# Exploring a nanobody interface, mutant by mutant

The target is Propeptide PepSY amd peptidase M4 from Ancylobacter, possibly a single domain of it.

Target sequence: MTRTTSIPASFLASLLALAFLSTPLSAQATIGIDEALTIARAQGMTVVAKLEHEHEKGVSKWEAEGLGADGKKMEIEIDAVSGKILKKDVK

Starting nanobody, numbered sequentially along the chain: QVQLAESGGGLVQPGGSLRLSCSASGGISSIRLVGWYRQAPGKQRELVASILLFSRGRTNYADSVKGRFTISRDNVEKRVYLEMNNLKPEDTAVYYCNAMNAFDDYWGQGTQVTVSS

Here is the predicted structure of the unmutated complex.
């Protein structure tokens, strides 16, 4: 709903410059490939065959495909900002 | 190399509380996720709770412990905790700390939690 705007240290410099960015950039930063791989492995994907970063309609996600320990195919979608599991299919 | 040590286990009556601690040493800057697992005799090891060490520190819990257990981290002391409340006999198990990055898993030796009257 509403975002809380914070005043970061650079505001102090602004003397100041601004404003910016009172929003923490990290709140919108996407996770990197090493974090995405960690999450996929934690979900049981012992072999990661494919990992893609997708951005659609303002939503950024990682799509991982691979195999679990039992050899079954797995597909996982991960929210690239929060790390939330958006989808997990085991075939 | 990362080394993990668990502490805080013990014997407690049903309804009681315990706090487990996982400390790490070595090259811990590469760790991205910490989880608590448990294994009861004759059962498979199962995830209890996990916490991401990046982004907003998203947590995850097994359904059987939601509302009773809380995972948290202390970035200053480089520790991860599992606060266990309203303990039940079925929570009896060896609890293990697990730390992961993209390529490696590290496990502690485990700490016994026994819930019995």
């Amino acid at each position: 709903m509403t975002r809380t705007t914070s005043i970061p240290a650079s505001f102090l410099a602004s003397l100041l410059a601004l404003a910016f960015l009172s929003t923490p950039l990290s709140a919108q930063a996407t996770i990197g490939i090493d974090e995405a791989l960690t999450i996929a492995r934690a979900q049981g994907m012992t072999v990661v065959a494919k990992l893609e970063h997708e951005h659609e309609k303002g939503v950024s996600k990682w799509e991982a495909e691979g195999l679990g320990a039992d050899g079954k195919k797995m597909e996982i979608e991960i929210d690239a900002v929060s790390g939330k599991i958006l989808k997990k299919d085991v075939k | 190399q990362v080394q993990l040590a668990e502490s805080g286990g013990g014997l407690v009556q049903p309804g009681g509380s315990l706090r487990l601690s996982c400390s790490a040493s070595g090259g811990i800057s590469s760790i991205r996720l910490v989880g608590w697992y448990r294994q009861a005799p004759g059962k498979q090891r199962e995830l209890v709770a996990s916490i991401l060490l990046f982004s907003r520190g998203r947590t995850n819990y097994a359904d059987s412990v939601k509302g009773r257990f809380t995972i948290s981290r202390d970035n200053v002391e480089k520790r991860v905790y599992l606060e266990m409340n309203n303990l039940k006999p079925e929570d009896t198990a060896v609890y293990y700390c697990n730390a992961m990055n993209a390529f490696d898993d590290y496990w502690g030796q485990g700490t016994q939690v026994t819930v019995s009257s």

All structures and binding effects described here are computed rather than measured.

## 1. Positions 58, 100 and 102

The first mutant has tyrosine in place of Arg58, lysine in place of Met100 and histidine in place of Ala102. Predicted binding is reduced. In the starting design, Arg58 in CDR2 reaches the target loop at Ser82 and Lys84, while Met100 and Ala102 in CDR3 lie along a target helix. The mutant cannot be placed reliably, and no single substitution can be blamed.

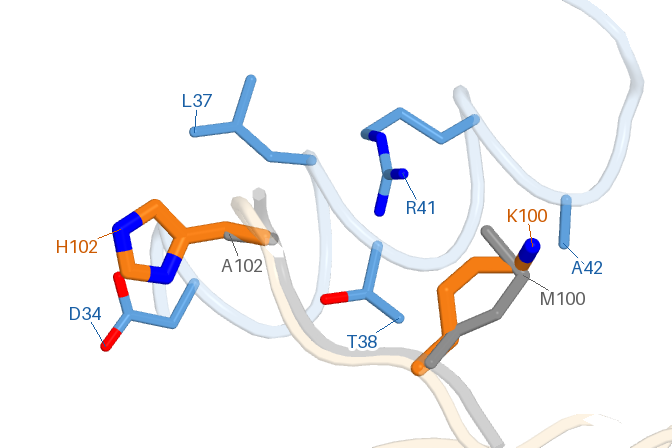
Histidine at 102 and lysine at 100 near target Asp34, Thr38 and Arg41, with old side chains gray, new ones orange and target residues blue. The close-ups each come from a single predicted structure, whose polar contacts are dashed; the text counts only contacts that most of the models share.

## 2. Positions 100, 103 and 104

With lysine in place of Met100, isoleucine in place of Phe103 and threonine in place of Asp104, the modelled interaction gets stronger. Methionine rests against target Arg41 and Ala42, whereas lysine keeps only Ala42. Positions 103 and 104 just graze target Arg41, before and after. These contacts do not explain the gain, which belongs to the substitutions as a group. This mutant becomes the parent, the design that subsequent changes build on.

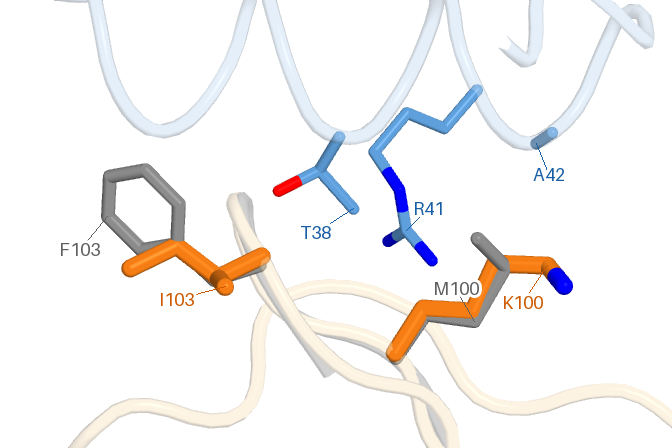
Lysine at 100 and isoleucine at 103, with target Thr38, Arg41 and Ala42.

## 3. Positions 54, 55 and 56

Methionine in place of Phe54, valine in place of Ser55 and methionine in place of Arg56 are together predicted to weaken binding. Phe54 lies against target Ile31, Glu35 and Ile39, but methionine only brushes Glu35. Valine meets target Ile31, yet lacks the hydroxyl for serine's hydrogen bond to the backbone of target Val81. Position 56 has no lasting contact either way. The individual effects cannot be separated, and the parent stays.

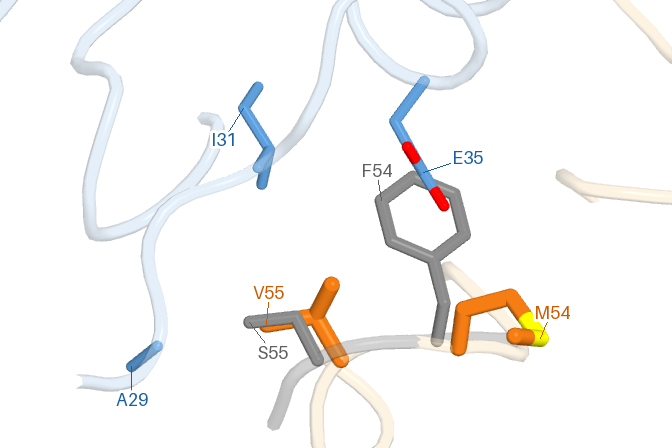
Valine at 55 and methionine at 54 near target Ile31 and Glu35, with the old binder overlaid on the new pose.

## 4. Position 58

Tyrosine in place of Arg58, now alone, is favored by the calculation. Both side chains lean on target Lys84, but a neutral ring may suit that lysine better than another positive charge. Binder Leu33 and Leu52 also gain contacts, with target Ala42 and Gly83 respectively. Tyr58 is carried forward.

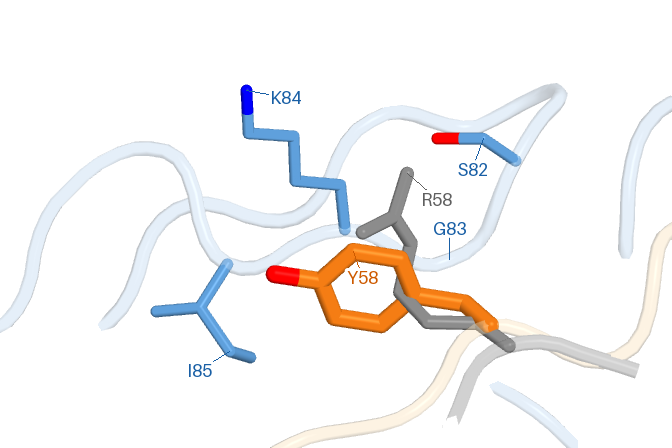
Tyrosine replacing Arg58 beside target Ser82, Gly83, Lys84 and Ile85.

## 5. Position 32

Isoleucine in place of Arg32 makes the modelled interaction much weaker. This CDR1 arginine sits against target Glu35 and Thr38 and forms a salt bridge with Glu35. Isoleucine covers those residues and target Asp34 too, but offers no charge to the acids, which probably accounts for the cost. Several CDR2 contacts also disappear, including the Ser55 hydrogen bond. Arginine stays.

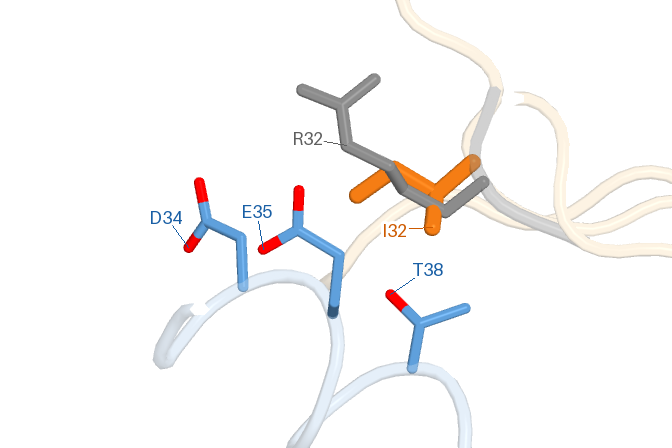
Isoleucine replacing Arg32, with target Asp34, Glu35 and Thr38.

## 6. Position 58

Predicted binding is reduced with aspartate in place of Tyr58. An acid could in principle pair with target Lys84, but this short side chain hardly reaches Lys84 or Ser82. It appears to give up the ring's packing without gaining a salt bridge, and tyrosine is kept.

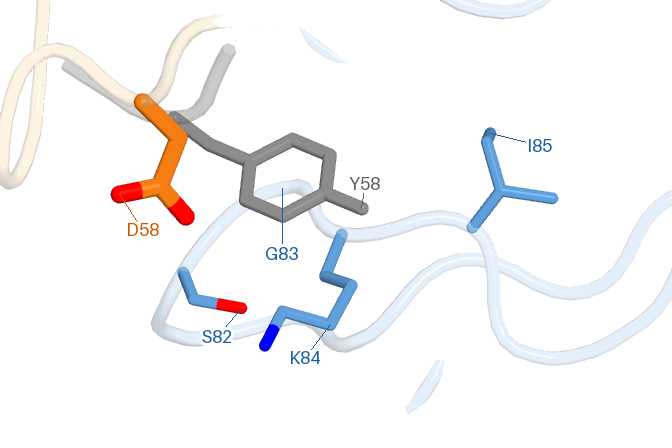
Aspartate replacing Tyr58 by the target loop from Ser82 to Ile85.

## 7. Position 54

Threonine in place of Phe54 leaves predicted binding essentially unchanged. The ring's contacts with target Ile31, Glu35 and Ile39 dwindle to a light touch on Ile31 and Glu35, and the Ser55 hydrogen bond is among other losses. However, binder Leu52 now meets target Glu35, and binder Arg56 meets target Val81. These neighbors may compensate, suggesting that the ring is dispensable. With no gain, the parent keeps Phe54.

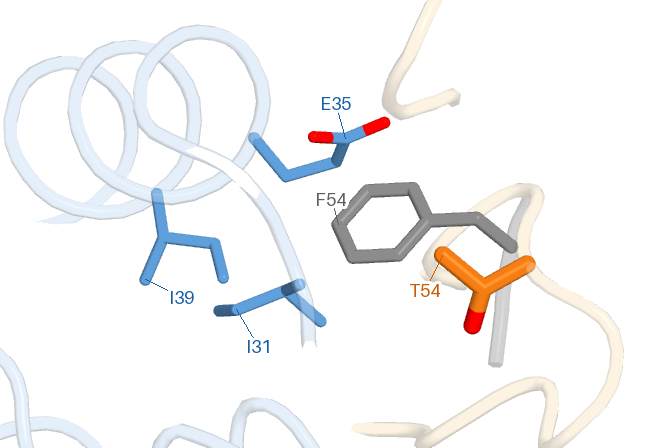
Threonine replacing Phe54, with target Ile31, Glu35 and Ile39.

## 8. Position 52

Isoleucine in place of Leu52 is predicted to strengthen binding. Leucine touches target Ile39 and Gly83, and isoleucine only Ile39, so extra contact is not the explanation. Branching closer to the backbone might give a better fit to that hydrophobic side chain or steady CDR2. This mutant is the new parent.

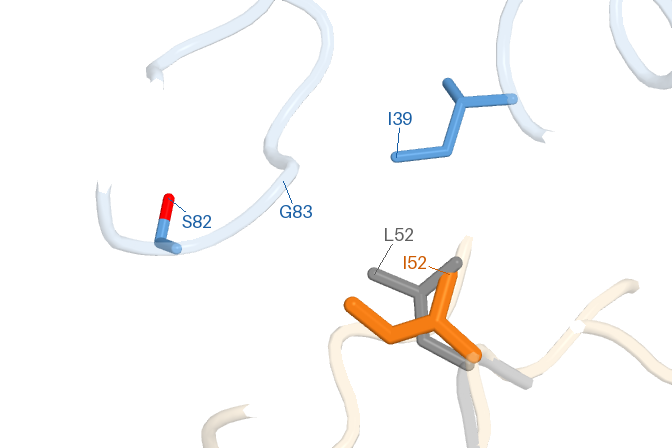
Isoleucine replacing Leu52 near target Ile39, Ser82 and Gly83.

## 9. Position 102

The calculation strongly disfavors histidine in place of Ala102. Alanine nestles against target Asp34 and Leu37 while its backbone hydrogen-bonds to target Thr38. With histidine, no dependable arrangement of the complex emerges. A ring is probably too bulky where the backbone runs so close to the helix, which may also have hurt the first mutant. Alanine is retained.

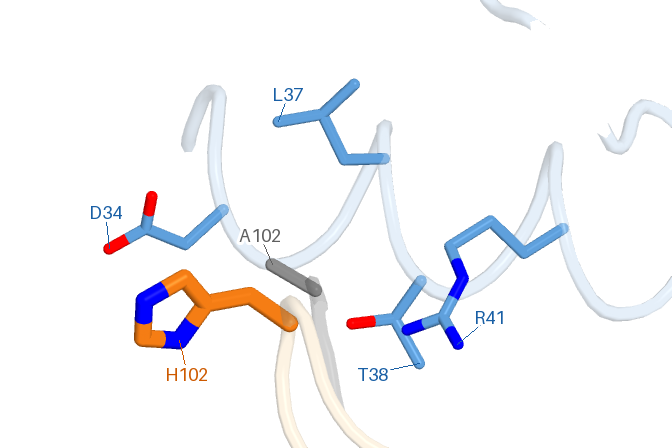
Histidine replacing Ala102, with target Asp34, Leu37, Thr38 and Arg41.

## 10. Position 54

With tyrosine in place of Phe54, predicted binding is sharply reduced. Only a hydroxyl is added, yet the ring loses target Ile31 and Ile39 and scarcely meets Glu35. Binder Ala102 also loses target Asp34. Since threonine sheds similar contacts at no clear cost, lost packing alone is an unlikely cause. The longer, polar-tipped ring may simply not fit. The parent stands.

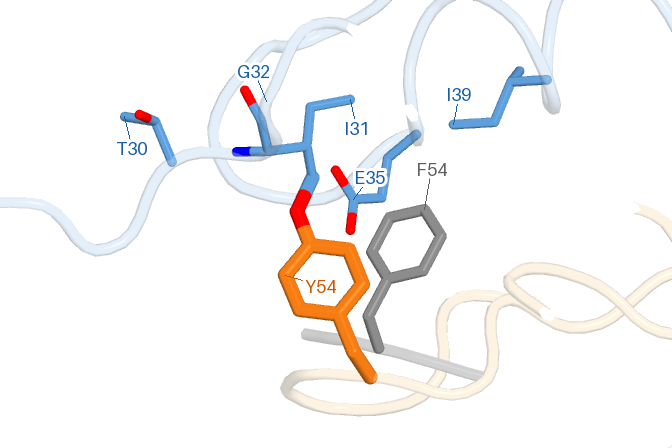
Tyrosine replacing Phe54 near target Ile31, Gly32, Glu35 and Ile39.

## 11. Position 102

The modelled interaction gets far weaker with glycine in place of Ala102. Glycine's backbone hydrogen-bonds to target Thr38 and Arg41, but the packing against Asp34 and Leu37 is gone. Binder Asn101 loses its backbone hydrogen bonds, and binder Arg32 its salt bridge to target Asp34. Alanine, which is kept, seems both to fill a small space and to restrain the loop.

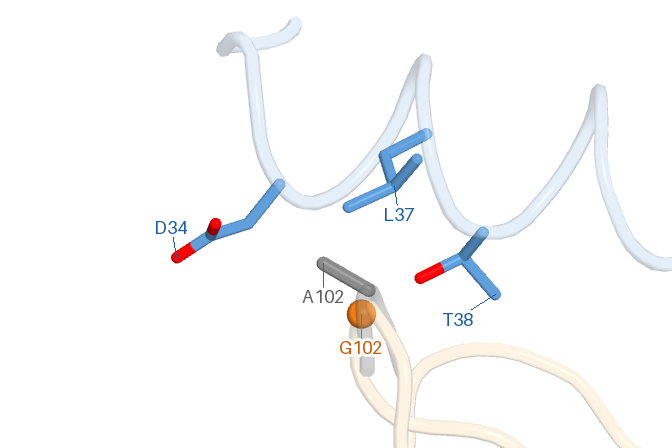
Glycine replacing Ala102 near target Asp34, Leu37 and Thr38, with the old binder overlaid on the new pose.

## 12. Position 58

Lysine in place of Tyr58 is predicted to weaken binding greatly. In this parent, tyrosine rests on target Gly83 and Lys84, whereas the mutant's position on the target is uncertain. Losing the flat ring and bringing a positive charge toward Lys84 are both plausible causes, consistent with the earlier preference for tyrosine over arginine. Tyr58 remains.

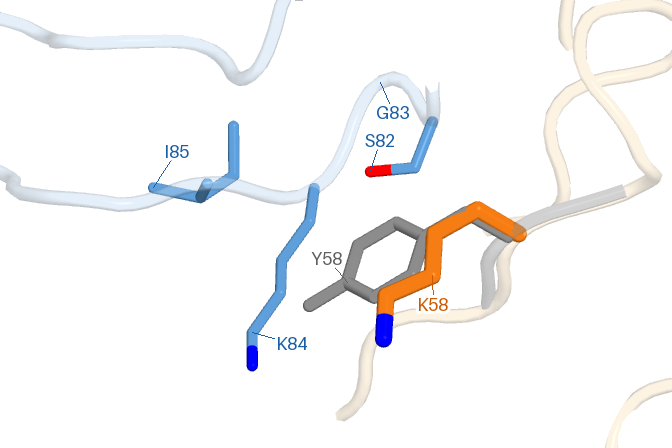
Lysine replacing Tyr58 near target Gly83 and Lys84, with the mutant overlaid on the parent's pose.

## 13. Position 100

Arginine in place of Lys100 is heavily disfavored by the calculation. Lysine here lies along target Thr38, Arg41 and Ala42, despite sharing Arg41's charge. Arginine keeps that electrostatic conflict but no longer packs against Arg41. Binder Asn101 loses its backbone hydrogen bond to target Thr38, although binder Ala102 gains one to target Arg41. The broader guanidinium group may fit less well than lysine's slim tip, and lysine stays.

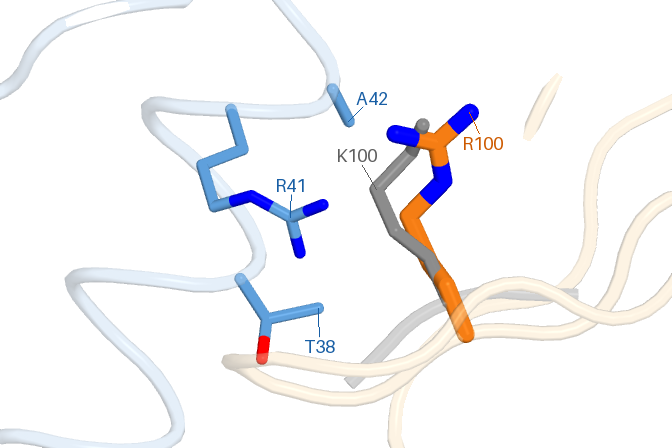
Arginine replacing Lys100, with target Thr38, Arg41 and Ala42.

## 14. Positions 33, 58 and 103

This mutant carries phenylalanine in place of Leu33, leucine in place of Tyr58 and leucine in place of Ile103. Predicted binding is greatly reduced. In the parent, Leu33 covers target Thr38, Ile39 and Ala42, Tyr58 meets the target loop, and Ile103 is peripheral. The mutant yields no trustworthy binding geometry. Crowding at 33 or loss of the ring at 58 could be responsible, but neither is isolated. None of the substitutions is kept.

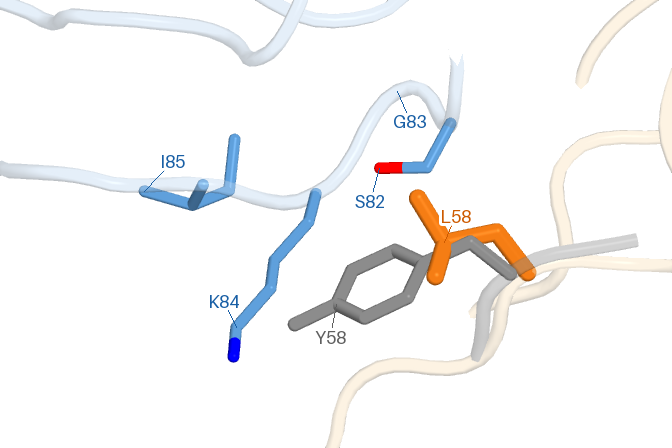
Leucine replacing Tyr58 near target Gly83 and Lys84, with the mutant overlaid on the parent's pose.

## 15. Positions 33, 58 and 100

With phenylalanine in place of Leu33, arginine in place of Tyr58 and leucine in place of Lys100, the modelled interaction gets much weaker. The nanobody shifts on the target. Phe33 loses target Ile39, and Leu100 loses target Thr38. Arg58 leaves target Gly83 and Lys84 for Ile31, the Val81 backbone and a salt bridge with Glu35. Binder Arg32 meanwhile loses its own bridge to that glutamate. The new contacts apparently cannot make up for the old arrangement, and the parent is retained.

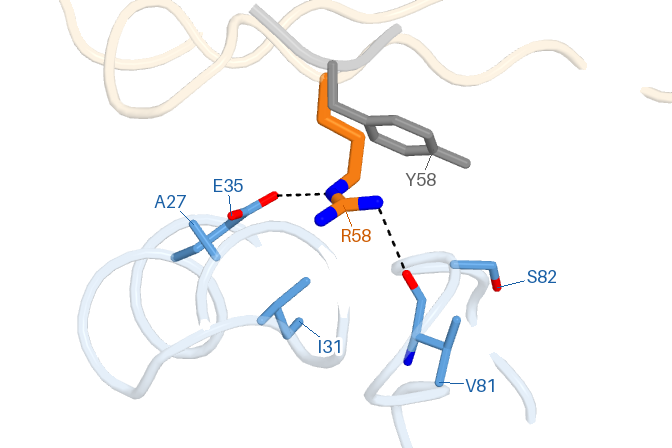
Arginine replacing Tyr58 near target Ile31, Glu35 and Val81, with the old binder overlaid on the new pose.

## 16. Position 102

Proline in place of Ala102 is predicted to weaken binding. It keeps contact with target Asp34 but not Leu37, and the backbone hydrogen bond goes to target Arg41 instead of Thr38. Binder Leu33 also loses target Thr38. Proline has no amide hydrogen to donate, and its ring may distort the close fit. Alanine stays.

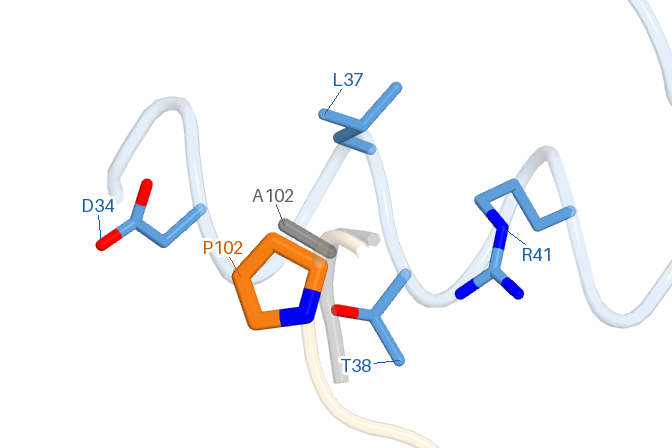
Proline replacing Ala102, with target Asp34, Leu37, Thr38 and Arg41.

## 17. Position 58

Aspartate in place of Tyr58, this time in the parent carrying Ile52, is disfavored by the calculation. Packing against target Gly83 and Lys84 gives way to glancing contact with Ser82 and Lys84, and binder Arg32 loses its salt bridge to target Asp34. Once more, an opposite charge seems a poor trade for the ring, and tyrosine is kept.

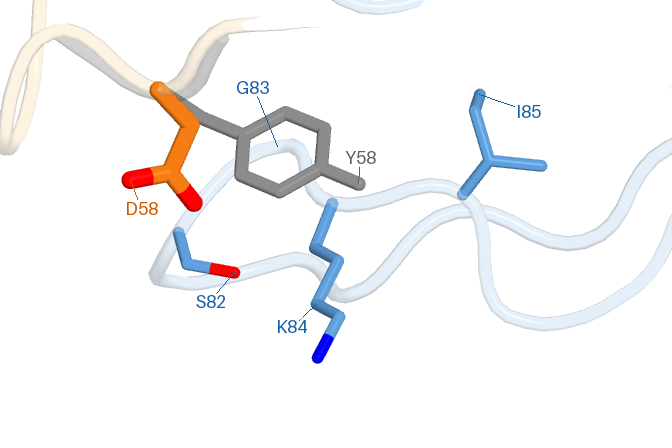
Aspartate replacing Tyr58, with target Ser82, Gly83, Lys84 and Ile85.

## What this target wants from a binder

The best design overall is mutant 8, carrying Ile52, Tyr58, Lys100, Ile103 and Thr104. Its predicted binding is greatly improved over the start, although confidence in the modelled interface is moderate.

Final sequence: QVQLAESGGGLVQPGGSLRLSCSASGGISSIRLVGWYRQAPGKQRELVASIILFSRGYTNYADSVKGRFTISRDNVEKRVYLEMNNLKPEDTAVYYCNAKNAITDYWGQGTQVTVSS

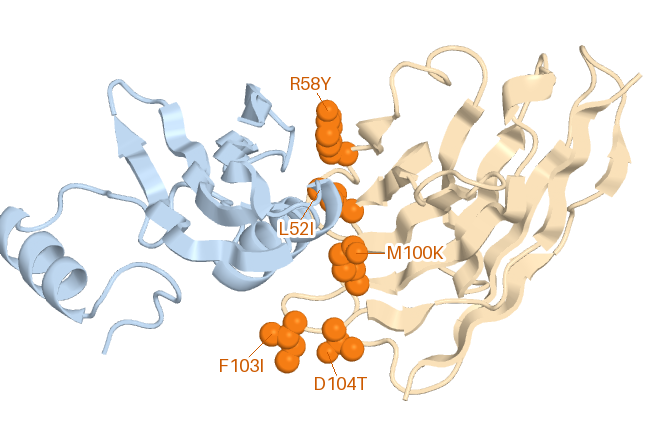
The whole final complex, with the target pale blue, the binder pale orange and side chains that differ from the start as orange spheres.

The predictions favor a binder that grips the target helix from Asp34 to Ala42 and reaches the loop from Val81 to Lys84. Along the helix, they favor arginine at binder position 32 for target Asp34 and Glu35, isoleucine at 52 for target Ile39, and alanine at 102, small enough for the CDR3 backbone to hydrogen-bond to the target. At 100, lysine is preferred over arginine, though its benefit over methionine is never isolated. Against the loop, the favored residue is tyrosine at 58, whose ring lies on target Gly83 and Lys84.

Binder Leu33 on the helix, Ser55 bonded to the target Val81 backbone, Asn101 bonded to target Thr38 and Arg41, and Asp105 paired with target Arg41 also support the modelled interface, but none is tested alone. Position 54 accepts phenylalanine or threonine.

The predictions advise against trading the charge at 32 for a hydrophobic side chain, and against tyrosine at 54, charged residues at 58, arginine at 100, and histidine, glycine or proline at 102.